# Working Through an Antibody Interface on the LXG Domain-Containing Protein

The target is the LXG domain-containing protein from *Clostridium*, possibly one domain of it.

Target sequence: MDKQIELKRLIADFNVVVNRLNKADKYFNNESDRKCTDEDFEKFEPTYTSLLKQASEFANRIENFIGRPLTTYESLHGINI

Starting antibody Fv, each chain numbered sequentially from 1: VH: QVQLQQSDAELVKPGASVKISCKASGYTFTDKKLHWAKQKPEQGLEWIGYIDPDDGETKYNEKFKGKATLTADKSSSTAYMQLNSLTSEDSAVYFCKRRNLGHWGQGTTLTVSS VL: DIQMTQSPASLSVSVGETVTITCRASENIYRNIAWYQQKQGKSPQLLVYAMARLKDGVPSRFSGSGSGTQYSLKINSLQSEDFGSYYCQHDEDGVYTFGGGTRLEIK

Backbone model:
Amino acid sequence: MDKQIELKRLIADFNVVVNRLNKADKYFNNESDRKCTDEDFEKFEPTYTSLLKQASEFANRIENFIGRPLTTYESLHGINI
Amino acid sequence: QVQLQQSDAELVKPGASVKISCKASGYTFTDKKLHWAKQKPEQGLEWIGYIDPDDGETKYNEKFKGKATLTADKSSSTAYMQLNSLTSEDSAVYFCKRRNLGHWGQGTTLTVSS
Amino acid sequence: DIQMTQSPASLSVSVGETVTITCRASENIYRNIAWYQQKQGKSPQLLVYAMARLKDGVPSRFSGSGSGTQYSLKINSLQSEDFGSYYCQHDEDGVYTFGGGTRLEIK
Repeated sequence: MDKQIELKRLIADFNVVVNRLNKADKYFNNESDRKCTDEDFEKFEPTYTSLLKQASEFANRIENFIGRPLTTYESLHGINI
Repeated sequence: QVQLQQSDAELVKPGASVKISCKASGYTFTDKKLHWAKQKPEQGLEWIGYIDPDDGETKYNEKFKGKATLTADKSSSTAYMQLNSLTSEDSAVYFCKRRNLGHWGQGTTLTVSS
Repeated sequence: DIQMTQSPASLSVSVGETVTITCRASENIYRNIAWYQQKQGKSPQLLVYAMARLKDGVPSRFSGSGSGTQYSLKINSLQSEDFGSYYCQHDEDGVYTFGGGTRLEIK
């Protein structure tokens, strides 16, 4: 597999996970504006932690390819190439 | 509104026991683990342990096993921490905290003095 | 168990300066780190969670960064209300680990 193609796949996967985390943040972070059952939260909390771990693993692999840390913007919003 | 209201400050003698309460409101008490932490004056936070109010499951920091006992009362939505065999090293502010984003009780000051 | 080593232990700075506080974890914590601010006599308040995500209402001069075992909290253009103590925290399946704290004092 071409290294450039692998990097593009990693970025795409990272961006998908970041988007899922951002949707989850809107659901859980703003408690005053939503009604979330405690059962809903318990079911989703392991998924949120798994998504955070996946984002971290993809980020580490991307950083190894590009030779620099991701910026805060890239970490929160994904990477545009 | 999530609130964790802790019991008032305590002044106790060495060797005694104390029971600090944390009354929860604004959410379903049995759905979230409730954590306890210790903070001595001008020192950092130490995690003591948690209780799951649903089934009574507890987990303790090894340092506090035998010192602290965590319980919960579903009917009053209140968690308790009992501290035994008190010494001056137990003088601290104790906090309860709900798991997740940042909900802490106001703290309970314990002073162990002769 | 995971250990969190926070530095510096204390820092004297002036309003308007930029401050960086660091935490090192004993193993990879996968960006699962929170930062708390504590004013004297008060309970800790959440600033940042999941490495870089600001709690609603927290000013944008606060930012978190890091990966793997090394993480930082940065405060740009320090304000007088920012003095107090700061703690990092990791939650490993309900087991909490706090950093030793950083006392931020006015110079």

Every structure here is computed, and every effect is read from how favorable a model judges the interface to be; nothing has been measured.

## Step 1: light Y49N/M51T

What happens when light Y49, a framework residue next to CDR-L2, becomes asparagine while M51 in that loop becomes threonine?

Predicted affinity falls sharply, and the baseline stays as it is. In the baseline, Y49 hydrogen-bonds to target D25 and N29 and lies against both, while M51 makes only slight contact with S75. Neither new residue is placed with confidence. Asparagine has no aromatic ring to cover the same surface, which may explain part of the loss, but the pair cannot be split here.

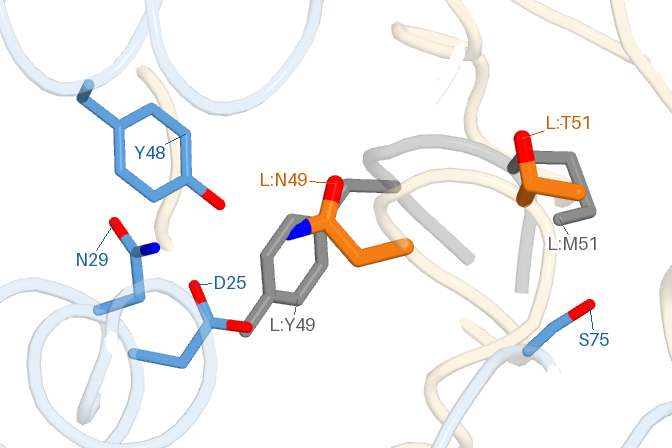
Close-up of light Y49N/M51T with target residues D25, N29, Y48 and S75; the old side chains are gray, the new ones orange and the target blue. Only one of the repeated predictions is pictured each time, with dashes for its possible hydrogen bonds; only those that persist from model to model count as bonds in the text.

## Step 2: light R53F

How does CDR-L2 fare with phenylalanine in place of the arginine at light 53?

It fares worse: predicted affinity falls, so R53 remains. That arginine forms a salt bridge with target D25, hydrogen-bonds to N22 and packs against L76. The model gives F53 no reliable position. Phenylalanine carries no charge to pair with D25, a likely reason for the drop.

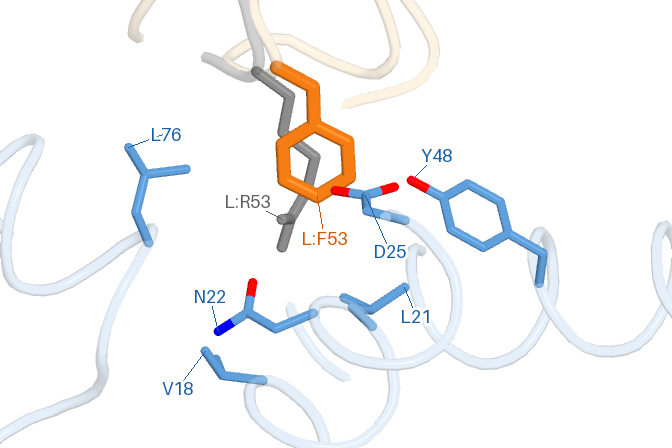
Close-up of light R53F, the variant laid onto the earlier design's pose, with target residues L21, N22, D25 and L76 among those drawn.

## Step 3: heavy L101I

Does it matter whether heavy 101, in CDR-H3, is leucine or its isomer isoleucine?

Hardly: predicted affinity stays about level, and the baseline keeps leucine. L101 packs on target N29, a contact that nearly vanishes with I101. Elsewhere, heavy K32 gains a hydrogen bond to the backbone of D38 and heavy R98 a salt bridge with D38, though heavy D31 now sits near the like-charged E39. These gains and losses may roughly cancel.

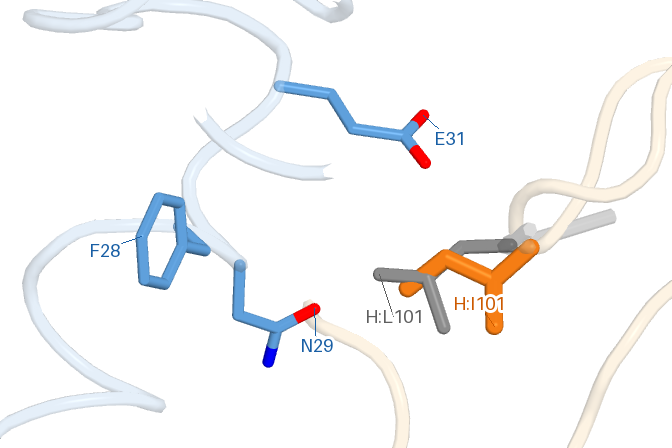
Close-up of heavy L101I with target residues F28, N29 and E31.

## Step 4: heavy R99L/light A52M

What if CDR-H3 trades R99 for leucine while CDR-L2 trades the small A52 for methionine?

Predicted affinity falls, and neither mutation is kept. Heavy R99 makes a salt bridge with target E45, which uncharged leucine cannot replace. Light A52 rests on L76, where methionine is much bulkier. Both new side chains are placed without confidence. Losing the charge pair is a plausible cause, but the step doesn't separate the two changes.

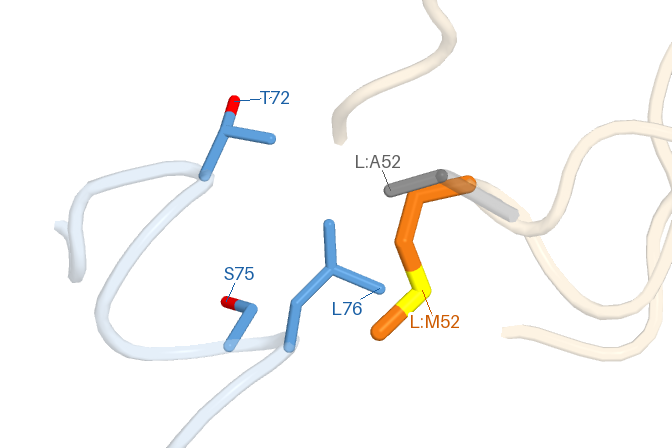
Close-up of light A52M with target residues T72, S75 and L76.

## Step 5: heavy N100F

Can an aromatic ring at heavy 100, in CDR-H3, improve on asparagine?

Not noticeably, since predicted affinity is almost unchanged and N100 stays in the baseline. Asparagine packs on target F41; phenylalanine covers F41, E45 and Y48, and light D56 also comes to rest on E31. The contacts don't explain why this broader coverage brings no predicted gain.

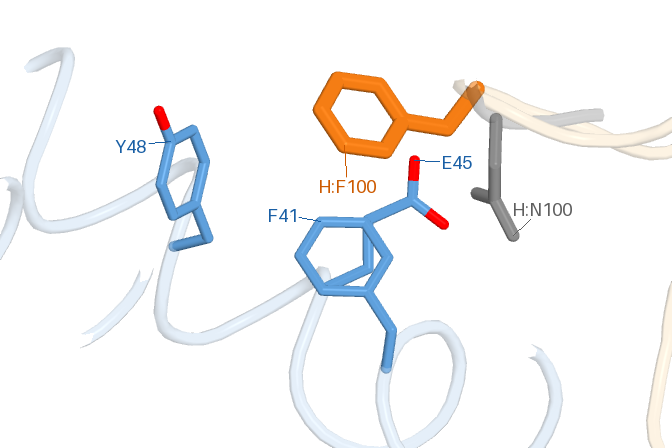
Close-up of heavy N100F with target residues F41, E45 and Y48.

## Step 6: light Y49N

Step 1 changed two residues. What does Y49N do alone?

By itself it lowers predicted affinity, and the baseline holds. The hydrogen bonds and packing that Y49 offers target D25 and N29 are again replaced by an asparagine with no dependable placement. The smaller side chain probably leaves part of this surface uncovered. Y49N is therefore enough to cause a loss, though the drop is milder than for the pair; what M51T adds remains uncertain.

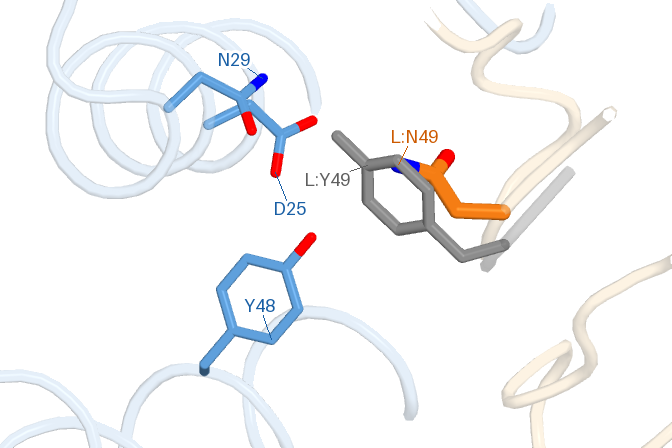
Close-up of light Y49N with target residues D25, N29 and Y48.

## Step 7: light N32W/D56S

How does the light chain respond to tryptophan at position 32 in CDR-L1, together with serine at 56 in CDR-L2?

Poorly, with a fall in predicted affinity that leaves the baseline in place. N32 packs on target L52, while D56 only grazes N29. Neither replacement settles into a trustworthy position. Tryptophan is far larger than asparagine and may not fit, but the effect belongs to the pair.

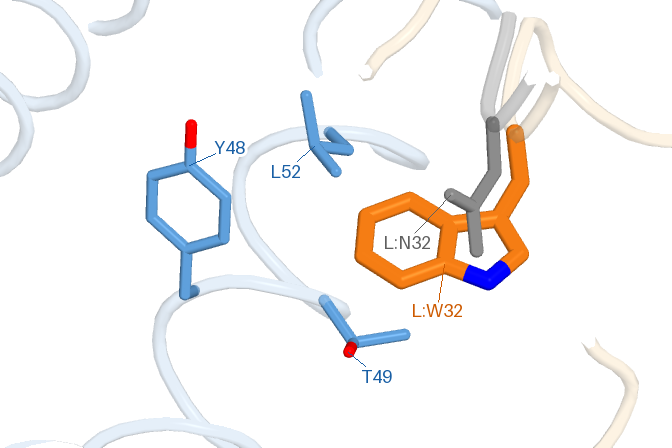
Close-up of light N32W with target residues Y48, T49 and L52.

## Step 8: heavy D31V

What becomes of the interface when the acidic heavy D31, in CDR-H1, turns into valine?

Predicted affinity rises strongly, and V31 enters the baseline. D31 packs on target D38, acid against acid; V31 packs on both D38 and E39. Neighboring heavy K32 now packs on D38 and forms a salt bridge with E42. Removing a negative charge from this acidic patch likely relieves repulsion. The gain comes despite a lost hydrogen bond from light Y49 to N29 and the approach of heavy R98 to like-charged R34.

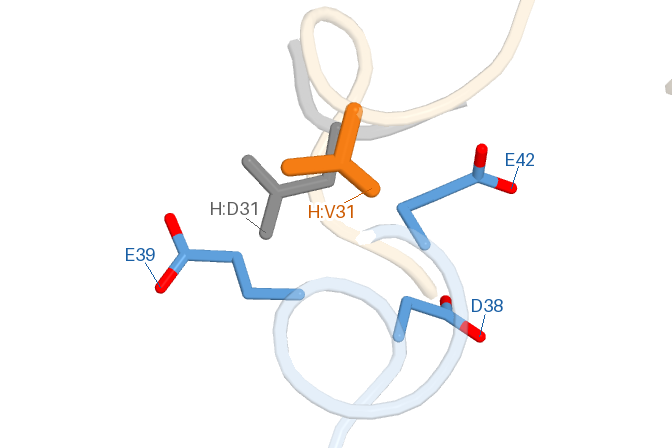
Close-up of heavy D31V with target residues D38, E39 and E42.

## Step 9: heavy R99Y/light Y49R

Could tyrosine serve at heavy 99 while arginine takes over at light 49?

The prediction says no: affinity is expected to fall sharply, and the baseline is unchanged. Heavy R99 holds its salt bridge with target E45, and light Y49 hydrogen-bonds to D25 while packing on D25 and N29. Neither substitute is confidently placed. Tyrosine lacks the positive charge to match E45, a probable factor, but the two mutations are tested together.

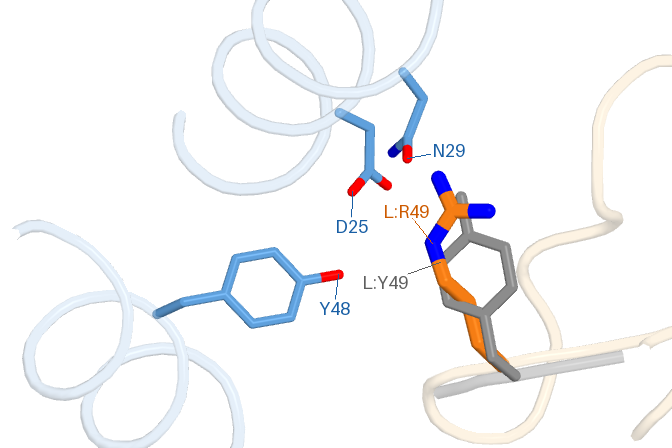
Close-up of light Y49R with target residues D25, N29 and Y48.

## Step 10: light Y49R

And if arginine goes into light 49 alone, close to the acidic D25?

Predicted affinity still falls, so tyrosine stays. R49 does gain a salt bridge with target D25 and a hydrogen bond to Y48, but the packing on D25 and N29 goes, as does that of heavy L101 on N29. The new charge pair apparently doesn't make up for the lost aromatic surface.

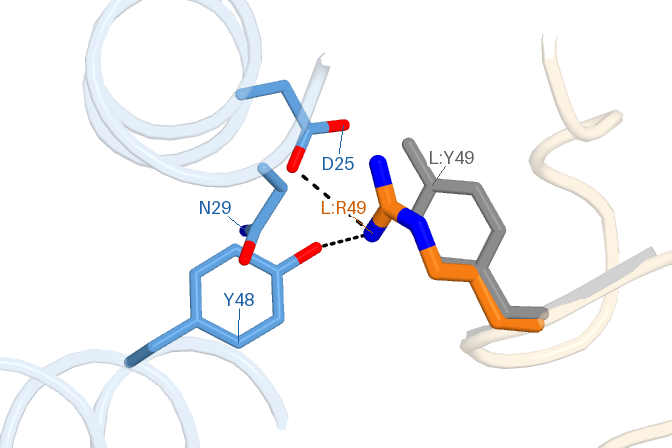
Close-up of light Y49R as a single mutation, with target residues D25, N29 and Y48.

## Step 11: heavy R99N

Is a polar but uncharged asparagine sufficient at heavy 99?

It is not; predicted affinity falls sharply and R99 is retained. The salt bridge with target E45 shrinks to a faint contact. Heavy K32 also loses its salt bridge with E42, and heavy R98 its own with D38, while a backbone hydrogen bond from heavy T28 to D38 and packing of K32 on F41 appear. The loss of charge pairing with acidic residues is the likeliest reason.

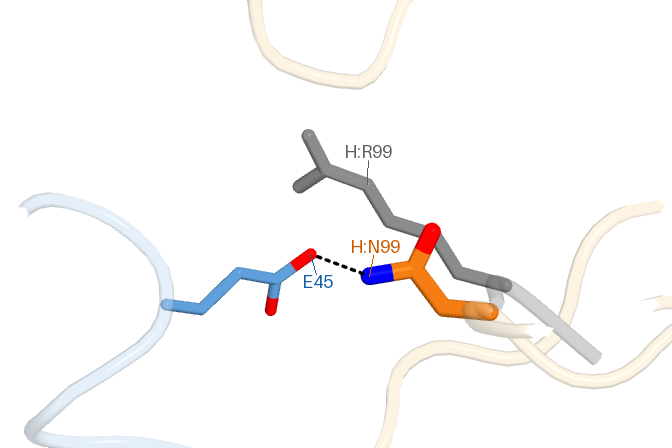
Close-up of heavy R99N with target residue E45.

## Step 12: light Y49V/D56S

What do valine at light 49 and serine at light 56 do in combination?

They bring a sharp fall in predicted affinity, and the baseline stands. Y49 had its hydrogen bond to target D25 and its packing on D25 and N29, and D56 a hydrogen bond to the backbone of E31. The antibody now adopts a different pose, in which neither new residue keeps a lasting contact. Valine cannot hydrogen-bond through its side chain, which may contribute, but the shares of the two are unknown.

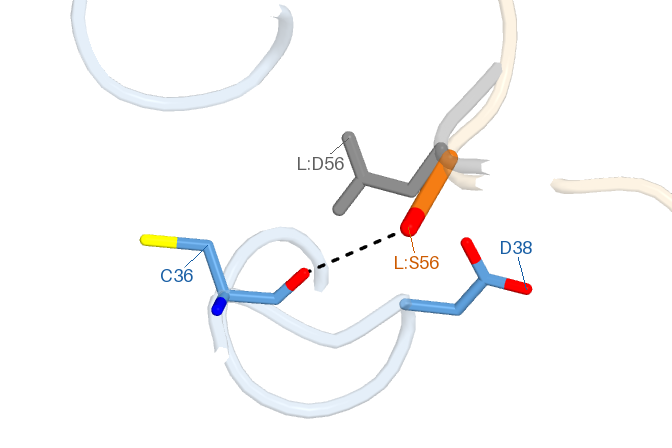
Close-up of light D56S, the old binder laid onto the new pose, with target residues C36 and D38.

## Step 13: light Y30R/Y49N

What follows from arginine at light 30, in CDR-L1, alongside asparagine at light 49?

Predicted affinity drops steeply, leaving the baseline untouched. Y30 packs on target K53, S56 and E57, and Y49 keeps its contacts with D25 and N29; both replacements are modelled without confidence. R30 would bring positive charge near K53, a possible penalty. Since Y49N is harmful alone in step 6, the part played by Y30R stays open.

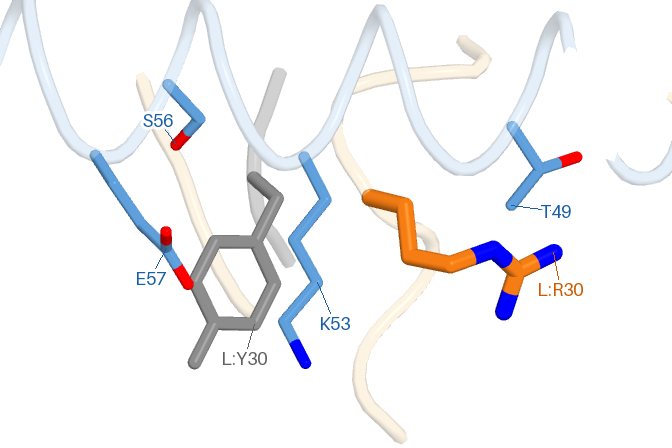
Close-up of light Y30R with target residues T49, K53, S56 and E57.

## Step 14: light R31F

Should light 31, in CDR-L1, be charged or aromatic?

The model prefers aromatic: predicted affinity rises, and F31 joins the baseline. R31 packs on target S56, pairs with E63 and hydrogen-bonds to S75. F31 gives up those polar links and packs on L52, A55, S56 and A59 instead. A nonpolar ring probably suits this largely nonpolar surface better.

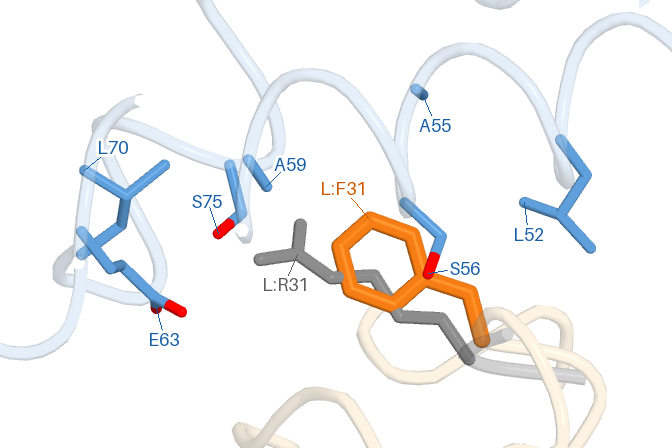
Close-up of light R31F with target residues L52, A55, S56, A59 and E63 among those drawn.

## Step 15: heavy K32F/light N32Y

What if both position 32 residues, heavy in CDR-H1 and light in CDR-L1, become aromatic?

Predicted affinity rises again, and both mutations are carried forward. Heavy K32 gives up its salt bridge with target E42, and F32 packs on D38 and F41. Light N32 barely meets L52, whereas Y32 packs on T49, L52 and K53 and hydrogen-bonds to the backbone of T49. Heavy T28 gains contacts with D38, though heavy R98 loses its salt bridge there. Added aromatic surface is a reasonable explanation, but the credit is shared.

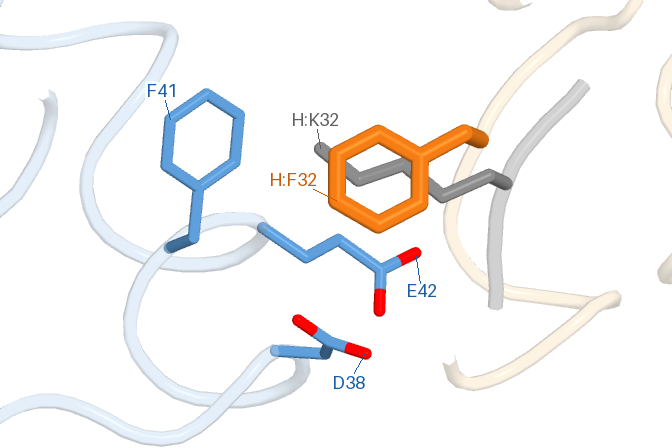
Close-up of heavy K32F with target residues D38, F41 and E42.

## Step 16: heavy F32R

Would a positive charge at heavy 32 now do better than phenylalanine?

Predicted affinity falls, and F32 stays. R32 still packs on target F41 but loses D38 and comes close to R34, a like charge that probably disfavors it. Heavy V31 also loses its packing on E42, and heavy R98 its salt bridge with E31.

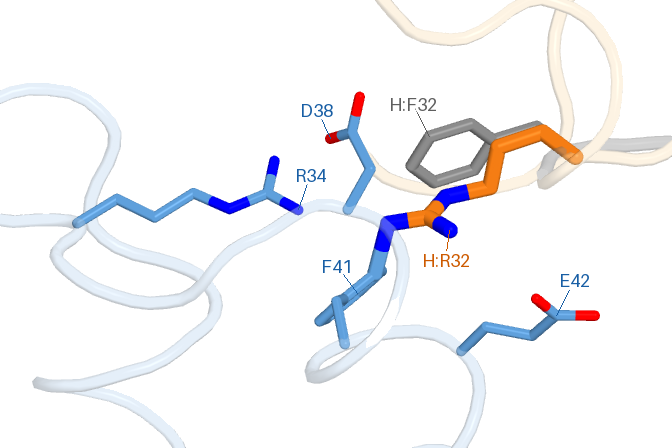
Close-up of heavy F32R with target residues R34, D38, F41 and E42.

## Step 17: light Y49S

Can the small, polar serine stand in for tyrosine at light 49?

It cannot, by this prediction: affinity falls and the baseline is kept. S49 has no lasting contact with the target, so the hydrogen bond to D25 and the packing on D25 and N29 are lost. Nearby, light Y32 leaves K53 and light R53 stops packing on D25. Serine is probably too small to fill tyrosine's place.

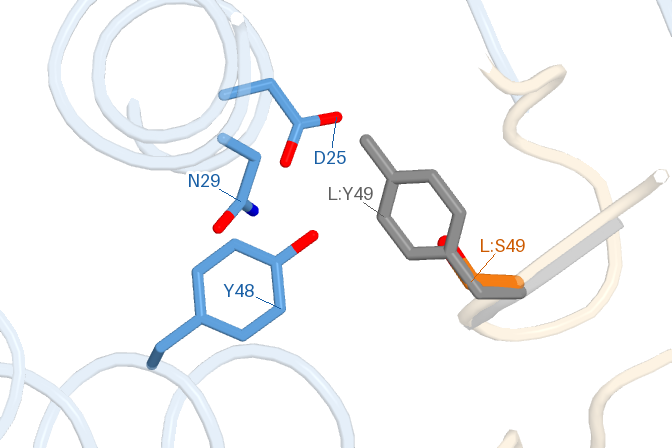
Close-up of light Y49S with target residues D25, N29 and Y48.

The best design overall is therefore the one from step 15, carrying heavy D31V/K32F and light R31F/N32Y, with a predicted affinity far above the start.

Final design: VH: QVQLQQSDAELVKPGASVKISCKASGYTFTVFKLHWAKQKPEQGLEWIGYIDPDDGETKYNEKFKGKATLTADKSSSTAYMQLNSLTSEDSAVYFCKRRNLGHWGQGTTLTVSS VL: DIQMTQSPASLSVSVGETVTITCRASENIYFYIAWYQQKQGKSPQLLVYAMARLKDGVPSRFSGSGSGTQYSLKINSLQSEDFGSYYCQHDEDGVYTFGGGTRLEIK

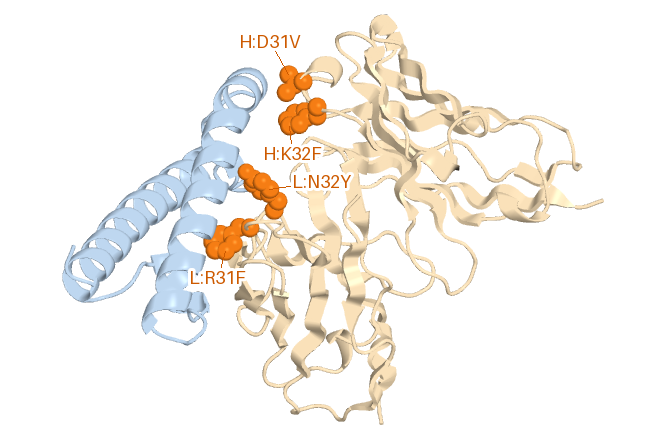
The whole final complex, target pale blue and binder pale orange, with the side chains that differ from the start as orange spheres.

## What this target wants from a binder

The predictions favor a tyrosine at light 49, against D25 and N29. Asparagine, arginine and serine each lose there alone, and valine loses in a pair, so neither polarity nor charge by itself replaces the ring. Beside it, light 53 favors arginine, which reaches D25 and N22; phenylalanine does worse.

Heavy 99 calls for a positive charge facing E45. Asparagine alone costs a great deal, and leucine and tyrosine also lose, though in pairs. At heavy 31, near D38, E39 and E42, valine is much preferred to aspartate, so a negative charge is best avoided there.

Aromatic residues look well suited to light 31, over L52, A55 and S56, and to heavy 32, over D38 and F41, where arginine is worse. Tyrosine at light 32 arrives together with heavy K32F, so its own value is unproven; tryptophan there loses alongside D56S. Heavy 100 and 101 tolerate the single changes tried. The separate effects of light Y30R, M51T, A52M and D56S remain unresolved.